The target is the CRISPR-associated endoribonuclease Cas2.

Target sequence: MYVILIYDMDSKRVGKMLKLCRQYLNWIQNSVFEGEISPSRLKKLSAKMKMIMNEDYDSIIIFKHRQKIEMNREVIGVERNPLDKFL

Starting nanobody, numbered sequentially: EVQLVESGGGLVKPGGSLRLSCAASGFTVSTYLMAWFRQAPGKEREFVSAIFISGNPLYARSVKGRFTISRDNAKNSLYLQMNSLRAEDTAVYYCAASKPGTIYESLDDIAYWGQGTLVTVSS

In silico complex, binder last:
């Protein structure tokens, strides 16, 4: 499945969350990741994210799509550098 | 009880502007991740913009530079200023609220949604 993951995370936890999410998804910009992921890997990621987050301050949203989002595939195909903005 | 009520939708010509409002009750907007989504006819609901609890905004690439998300804590309201509107922006726009400390793995799992306001961009 294709997902877009966004989060709002306290600065003291953001470094650890970034390192975790990079193992599963592509970093797009601060607090934004996207990519193809299996349901079982997404469950593993979500469980590990829960261990890092503080429920009083942090928010995480994962957008699941049946089909890959048509977000700038043409831009990715012609761009020389990674995207640095949320699509 | 929690409610989100959108308003400000309407018919506008291409290049025009609209300001959407989302009045919240039952919680304080500054303590939630607040977002706008939209759904065009025959399409899936898609992300438009979010404002994090910190106040930092996030925009879908298709609207960045044209739309501005903001909140007014005194009025407990969320806003979307939409400028340089295009036909492709035609959709029902929804306000959404996400509690801190919860992971939402589907749009169906987001705790609170408004009923939506229609924006039509047509000559």
């Amino acid at each position: 499945m294709y997902v877009i993951l966004i989060y709002d995370m306290d600065s003291k936890r953001v470094g650890k969350m970034l390192k975790l999410c990079r193992q599963y998804l592509n970093w797009i910009q601060n607090s934004v990741f996207e990519g193809e992921i299996s349901p079982s890997r997404l469950k593993k990621l979500s469980a590990k994210m829960k261990m890092i987050m503080n429920e009083d301050y942090d928010s995480i949203i994962i957008f699941k799509h049946r089909q890959k989002i048509e977000m700038n595939r043409e831009v990715i195909g012609v761009e020389r550098n990674p995207l640095d903005k949320f699509l | 009880e929690v409610q989100l009520v959108e308003s400000g939708g309407g018919l506008v010509k291409p290049g025009g502007s609209l300001r959407l409002s989302c009045a919240a009750s039952g919680f304080t907007v500054s303590t939630y991740l607040m977002a706008w989504f939209r759904q065009a006819p025959g399409k899936e609901r898609e992300f438009v913009s979010a404002i994090f609890i910190s106040g930092n905004p996030l925009y879908a690439r298709s609207v960045k530079g044209r739309f501005t998300i903001s909140r007014d804590n005194a009025k407990n309201s969320l806003y979307l200023q939409m400028n340089s509107l295009r036909a492709e922006d035609t959709a029902v726009y929804y306000c959404a609220a996400s509690k801190p400390g919860t992971i939402y793995e589907s749009l169906d799992d987001i705790a609170y949604w408004g009923q939506g306001t229609l924006v039509t961009v047509s000559s």

All structures and binding effects described here come from computation, not measurement.

## Step 1: L58W and I103M

The sequence containing L58W and I103M is predicted to bind more loosely than the starting design, which remains the reference. Originally, L58 in CDR2 rests on target I6 and V32, and I103 in CDR3 on target S46, K50 and I60. The variant cannot be placed reliably, so its contacts offer no explanation.

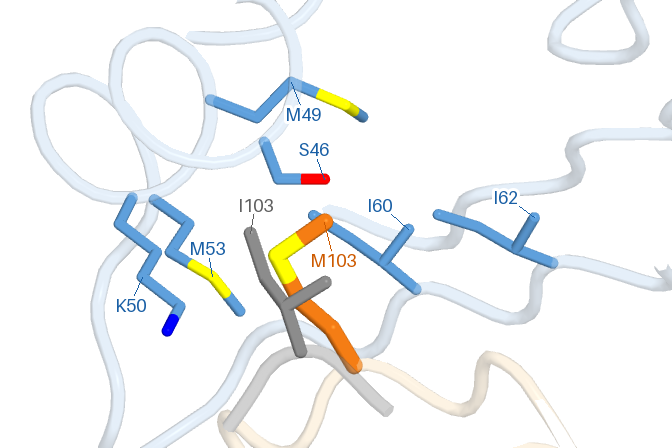
I103M, with the old side chain gray, the new one orange, and target residues including S46, K50 and I60 blue. Throughout, dashed lines are the polar contacts of just the one model drawn; some don't hold up in repeat predictions, and the text doesn't count them.

## Step 2: I53R and I110F

With I53R and I110F, predicted affinity rises sharply, and both edits enter the reference. In CDR2, I53 makes a backbone hydrogen bond to target D8; R53 instead bonds to the backbone of target D56 and lies against Y57, as suits a long hydrogen-bond donor. In the shifted pose, binder S54 bonds to target D8, and binder F52 gains target S59 and I61. I110 grazes target I61, whereas F110 has no stable contact. This suggests R53 contributes more, although neither edit is tested alone.

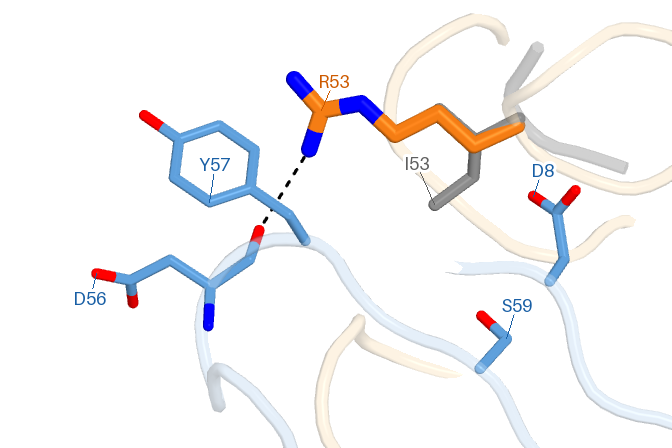
I53R beside target D8, D56, Y57 and S59.

## Step 3: F52L

Computed against the reference, F52L is strongly negative for binding and is dropped. The F52 ring in CDR2 spans target I6, D8, S59 and I61, while leucine reaches only D8. The binder moves, breaking the bonds from its R53 to target D56 and its S54 to target D8. A broad ring probably covers these strand residues in a way leucine cannot.

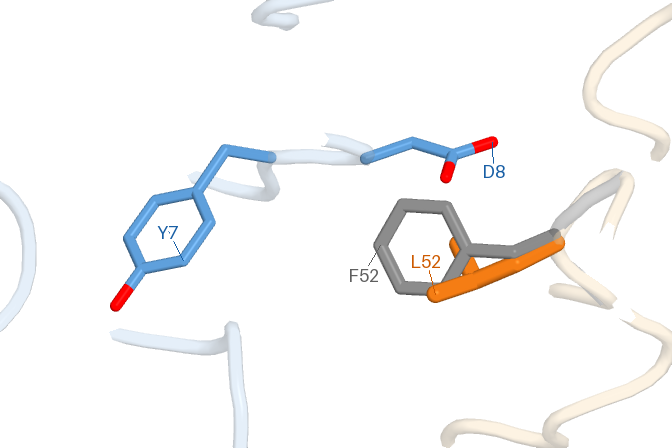
F52L near target Y7 and D8, with the old binder superimposed on the new pose.

## Step 4: R53H and L58Y

R53H and L58Y together yield a looser predicted binder, and the reference stands. H53 still meets target Y57 but loses the bond to the target D56 backbone, plausibly because histidine lacks arginine's reach. Y58 contacts target I6, as leucine does. The pose also shifts, costing binder S54 its backbone bond to target D8, and the two edits cannot be separated.

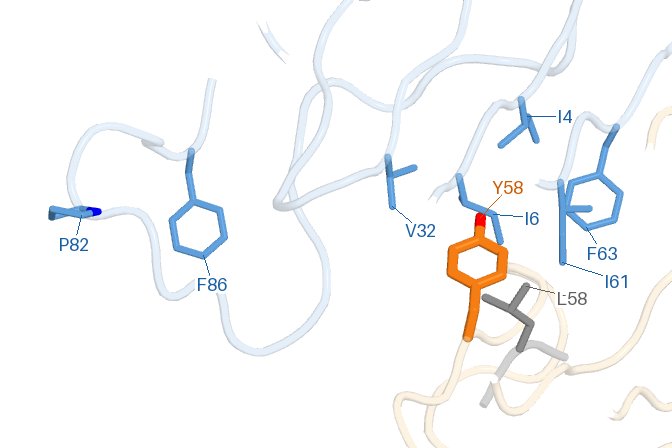
L58Y among target I6, V32, I61 and F63.

## Step 5: F52I and S54A

The sequence containing F52I and S54A is predicted to bind far more loosely and is set aside. Like leucine, I52 retains only target D8 from the ring's contacts. S54 bonds to that aspartate through both backbone and hydroxyl, whereas alanine, lacking the hydroxyl, holds no lasting contact. Lost packing and lost hydrogen bonding probably both contribute.

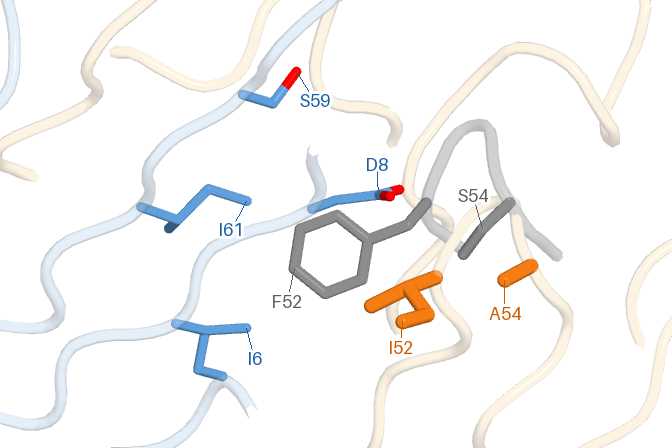
F52I and S54A with target I6, D8, S59 and I61.

## Step 6: Y59A and E105D

With Y59A and E105D, modelled affinity falls, so neither is kept. In CDR3, D105 preserves the salt bridge to target K64 but loses glutamate's hydrogen bond to target S46, consistent with its shorter side chain. In CDR2, Y59 only brushes target L83 and F86, while A59 pairs backbones with target G77 in a shifted pose. That gain apparently does not offset the losses.

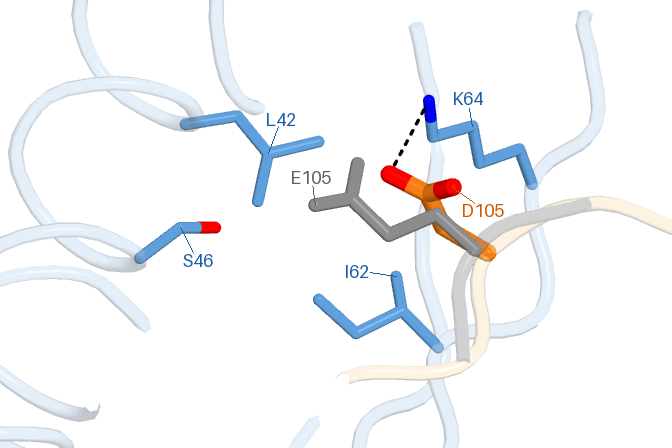
E105D beside target L42, S46, I62 and K64.

## Step 7: Y59N

Compared with the reference, Y59N is computed to be negative for binding and is discarded. Faint contacts with target L83 and F86 give way to faint ones with target V75, I76 and G77. Binder S54 also loses its backbone bond to target D8, but the contacts at the edited position do little to explain the decline.

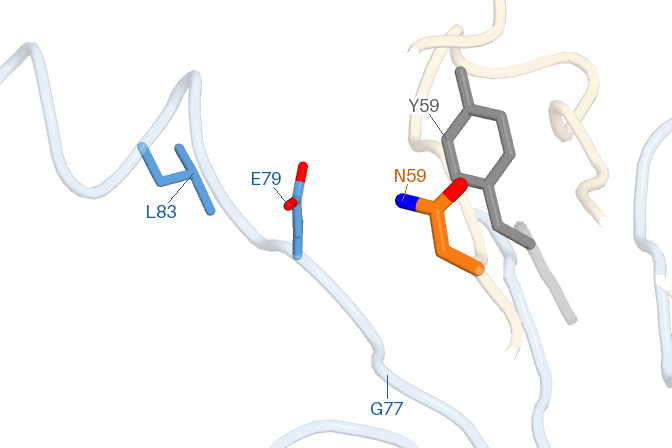
Y59N near target G77, E79 and L83.

## Step 8: Y104H

Y104H yields a binder predicted to be about equivalent to the reference, which is unchanged. Both residues pair their CDR3 backbone with target I60 and I62 and lean on target I61. Histidine adds a hydrogen bond to the I60 backbone without evident benefit. This position seems to work mainly through its main chain.

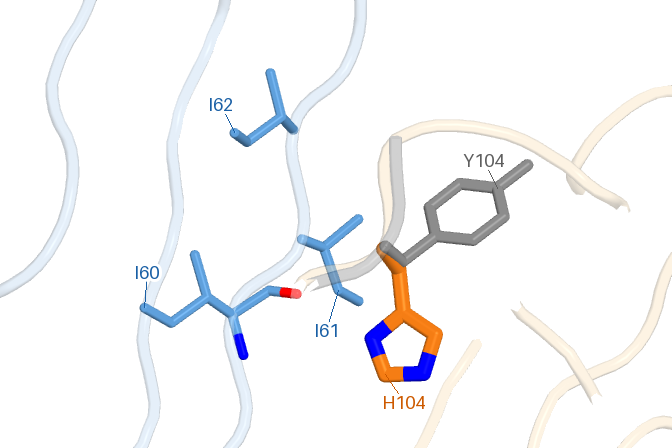
Y104H along target I60, I61 and I62.

## Step 9: I103Y and E105Y

The sequence containing I103Y and E105Y is expected to bind much more loosely and is not retained. I103 nestles between target helix residues S46, M49 and K50 and strand residues I60 and I62, also touching target M53. Y103 meets only target K50, M53 and E55, suggesting a poor fit in this largely hydrophobic groove. Uncharged Y105 gains a backbone bond with target I62 but gives up the salt bridge to target K64.

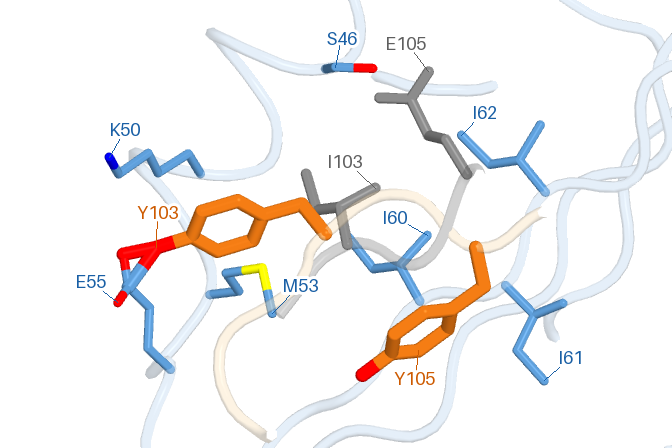
I103Y and E105Y with target S46, K50, M53, E55 and I60 to I62.

## Step 10: T31R and Y104V

With T31R and Y104V, predicted affinity rises, and both are carried forward. V104 keeps tyrosine's backbone bonds to target I60 and I62 and its contact with I61. In CDR1, neither T31 nor R31 engages the target steadily. Valine's preference for strand conformations may help, but the pose shifts and the contacts do not reveal which edit is responsible.

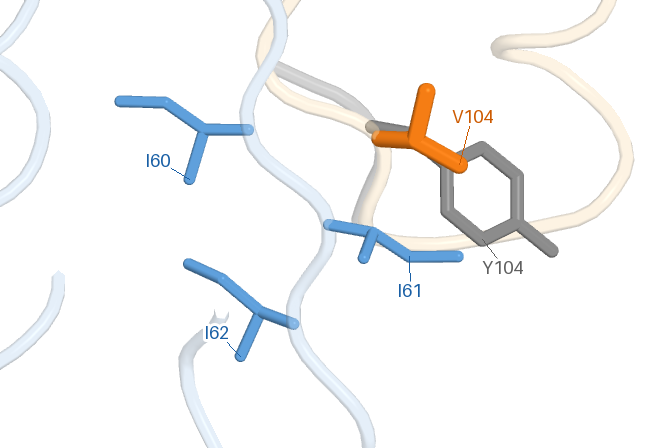
Y104V along target I60, I61 and I62.

## Step 11: P57I

Computed against the reference, P57I is positive for binding and is adopted. P57 in CDR2 has no persistent contact, whereas I57 lies against target E79 and forms a backbone hydrogen bond with it. Binder N56 also gains a bond to target D8. Replacing proline frees a backbone amide and relaxes the chain's geometry, which probably allows pairing with this target loop.

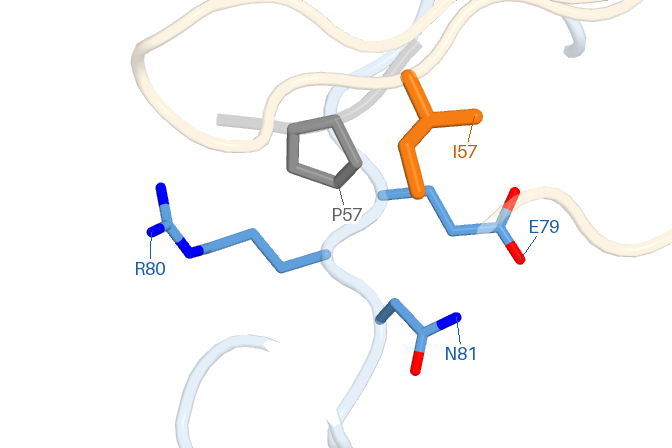
P57I beside target E79, R80 and N81.

## Step 12: L33S and P100H

L33S and P100H yield a far looser predicted binder, and both are dropped. In the reference, L33 in CDR1 lightly touches target S59 and I61, and P100 in CDR3 sits against target D56 and Y57. No dependable pose emerges for the variant, so a role for lost proline rigidity or lost hydrophobic surface remains conjecture.

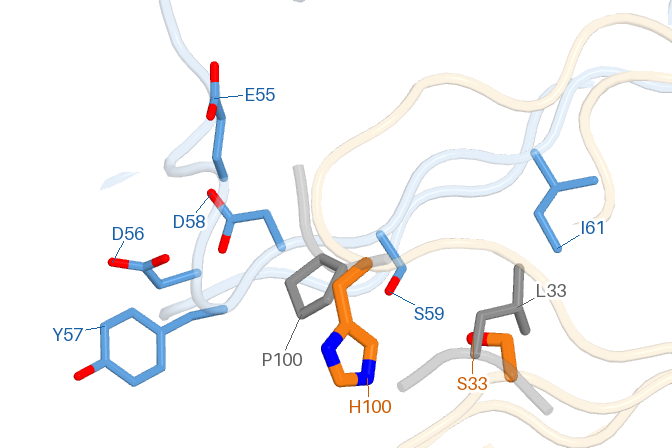
P100H and L33S with target D56, Y57, S59 and I61.

## Step 13: L58Y and F110W

The sequence containing L58Y and F110W is predicted to bind about as tightly as the reference and does not replace it. Y58 keeps target I6 while exchanging F63 and I76 for V32 and V78. W110 reaches target I61, which F110 does not hold. However, the hydrogen bonds from binder N56 to target D8 and binder I57 to target E79 disappear, so gains and losses may cancel.

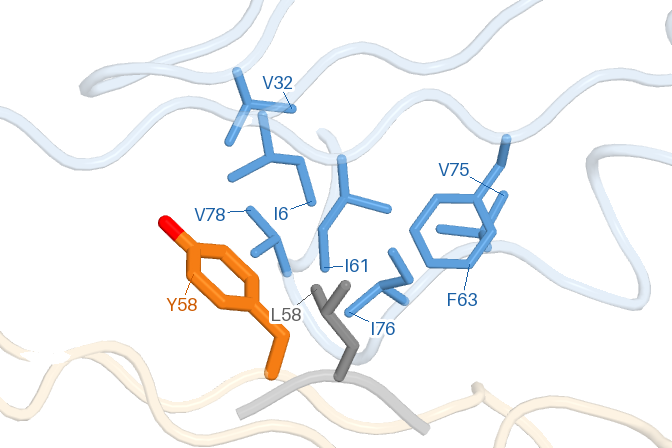
L58Y among target I6, V32, F63, I76 and V78.

## Step 14: G101I and E105K

With G101I and E105K, modelled affinity falls steeply, and the reference stands. The G101 backbone in CDR3 bonds to target K50 and D58; I101 merely skims target M53, perhaps because the loop has no room for a branched side chain. K105 replaces the salt bridge to target K64 with a like charge that scarcely meets it. Either edit could account for the loss.

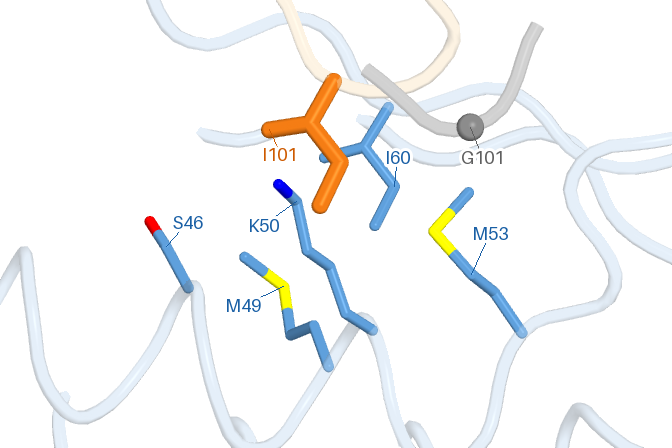
G101I near target K50, M53 and I60, with the old binder superimposed on the new pose.

## Step 15: F52L and T102S

The computed effect of F52L with T102S is strongly negative for binding, and neither is kept. L52 again contacts only target D8. In CDR3, S102 loses threonine's backbone pairing with target I60, and neighbouring G101 releases target D58. Since F52L alone is very unfavorable in step 3, it may suffice here, leaving the cost of T102S uncertain.

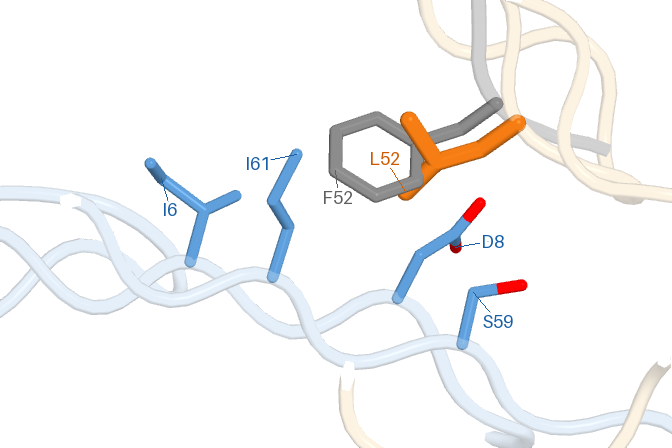
F52L with target I6, D8, S59 and I61.

## Step 16: N56W and I103Y

N56W and I103Y yield a much looser predicted binder and are discarded. In CDR2, W56 trades asparagine's hydrogen bond to target D8 for packing against target N30, S31 and R80. Y103 keeps part of the groove but loses target M49 and M53. As the pose shifts, binder I57 also loses its bond to target E79. Tyrosine again appears to fit poorly, though it is never tested alone here.

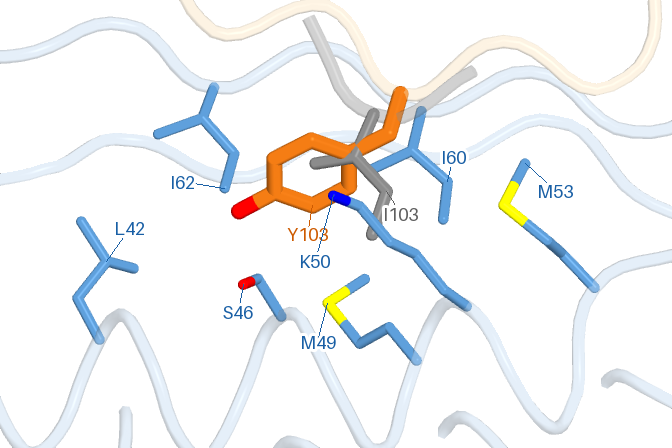
I103Y among target S46, M49, K50, M53, I60 and I62.

## Final design and target preferences

The best design is the reference from step 11. It carries T31R, I53R, P57I, Y104V and I110F, has a confidently modelled interface, and is predicted to bind far better than the start.

Final sequence: EVQLVESGGGLVKPGGSLRLSCAASGFTVSRYLMAWFRQAPGKEREFVSAIFRSGNILYARSVKGRFTISRDNAKNSLYLQMNSLRAEDTAVYYCAASKPGTIVESLDDFAYWGQGTLVTVSS

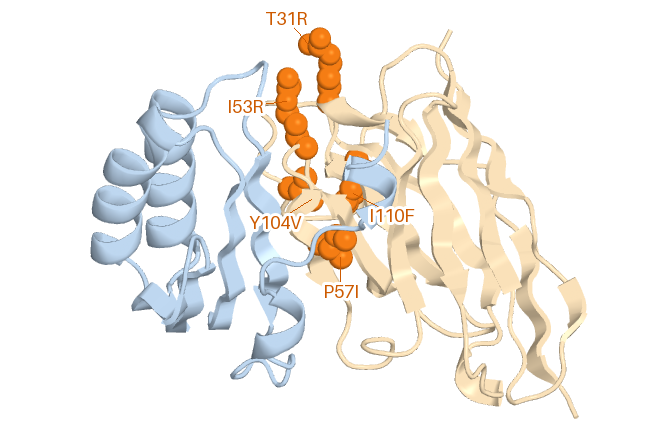
The final complex, with the target pale blue, the binder pale orange and side chains that differ from the start as orange spheres.

The predictions favor a CDR3 whose backbone, at T102 and V104, pairs with target I60 and I62. Binder position 104 accepts tyrosine, histidine or valine. Around it, the favored residues are proline at 100 against target D56 and Y57, glycine at 101, isoleucine at 103 in the groove between helix and strand, and glutamate at 105 opposite target K64.

In CDR2, they favor phenylalanine at 52 across the target strands, arginine at 53 reaching the target D56 backbone, and small polar residues at 54 and 56 bonding to target D8. Isoleucine at 57 pairs with target E79, leucine at 58 covers target I6, F63 and I76, and tyrosine is preferred at 59.

The clearest edit to avoid is an aliphatic replacement of binder F52, followed by Y59N. Bulk at 101, tyrosine at 103 and loss of the negative charge at 105 also look unfavorable, although that evidence comes only from paired edits.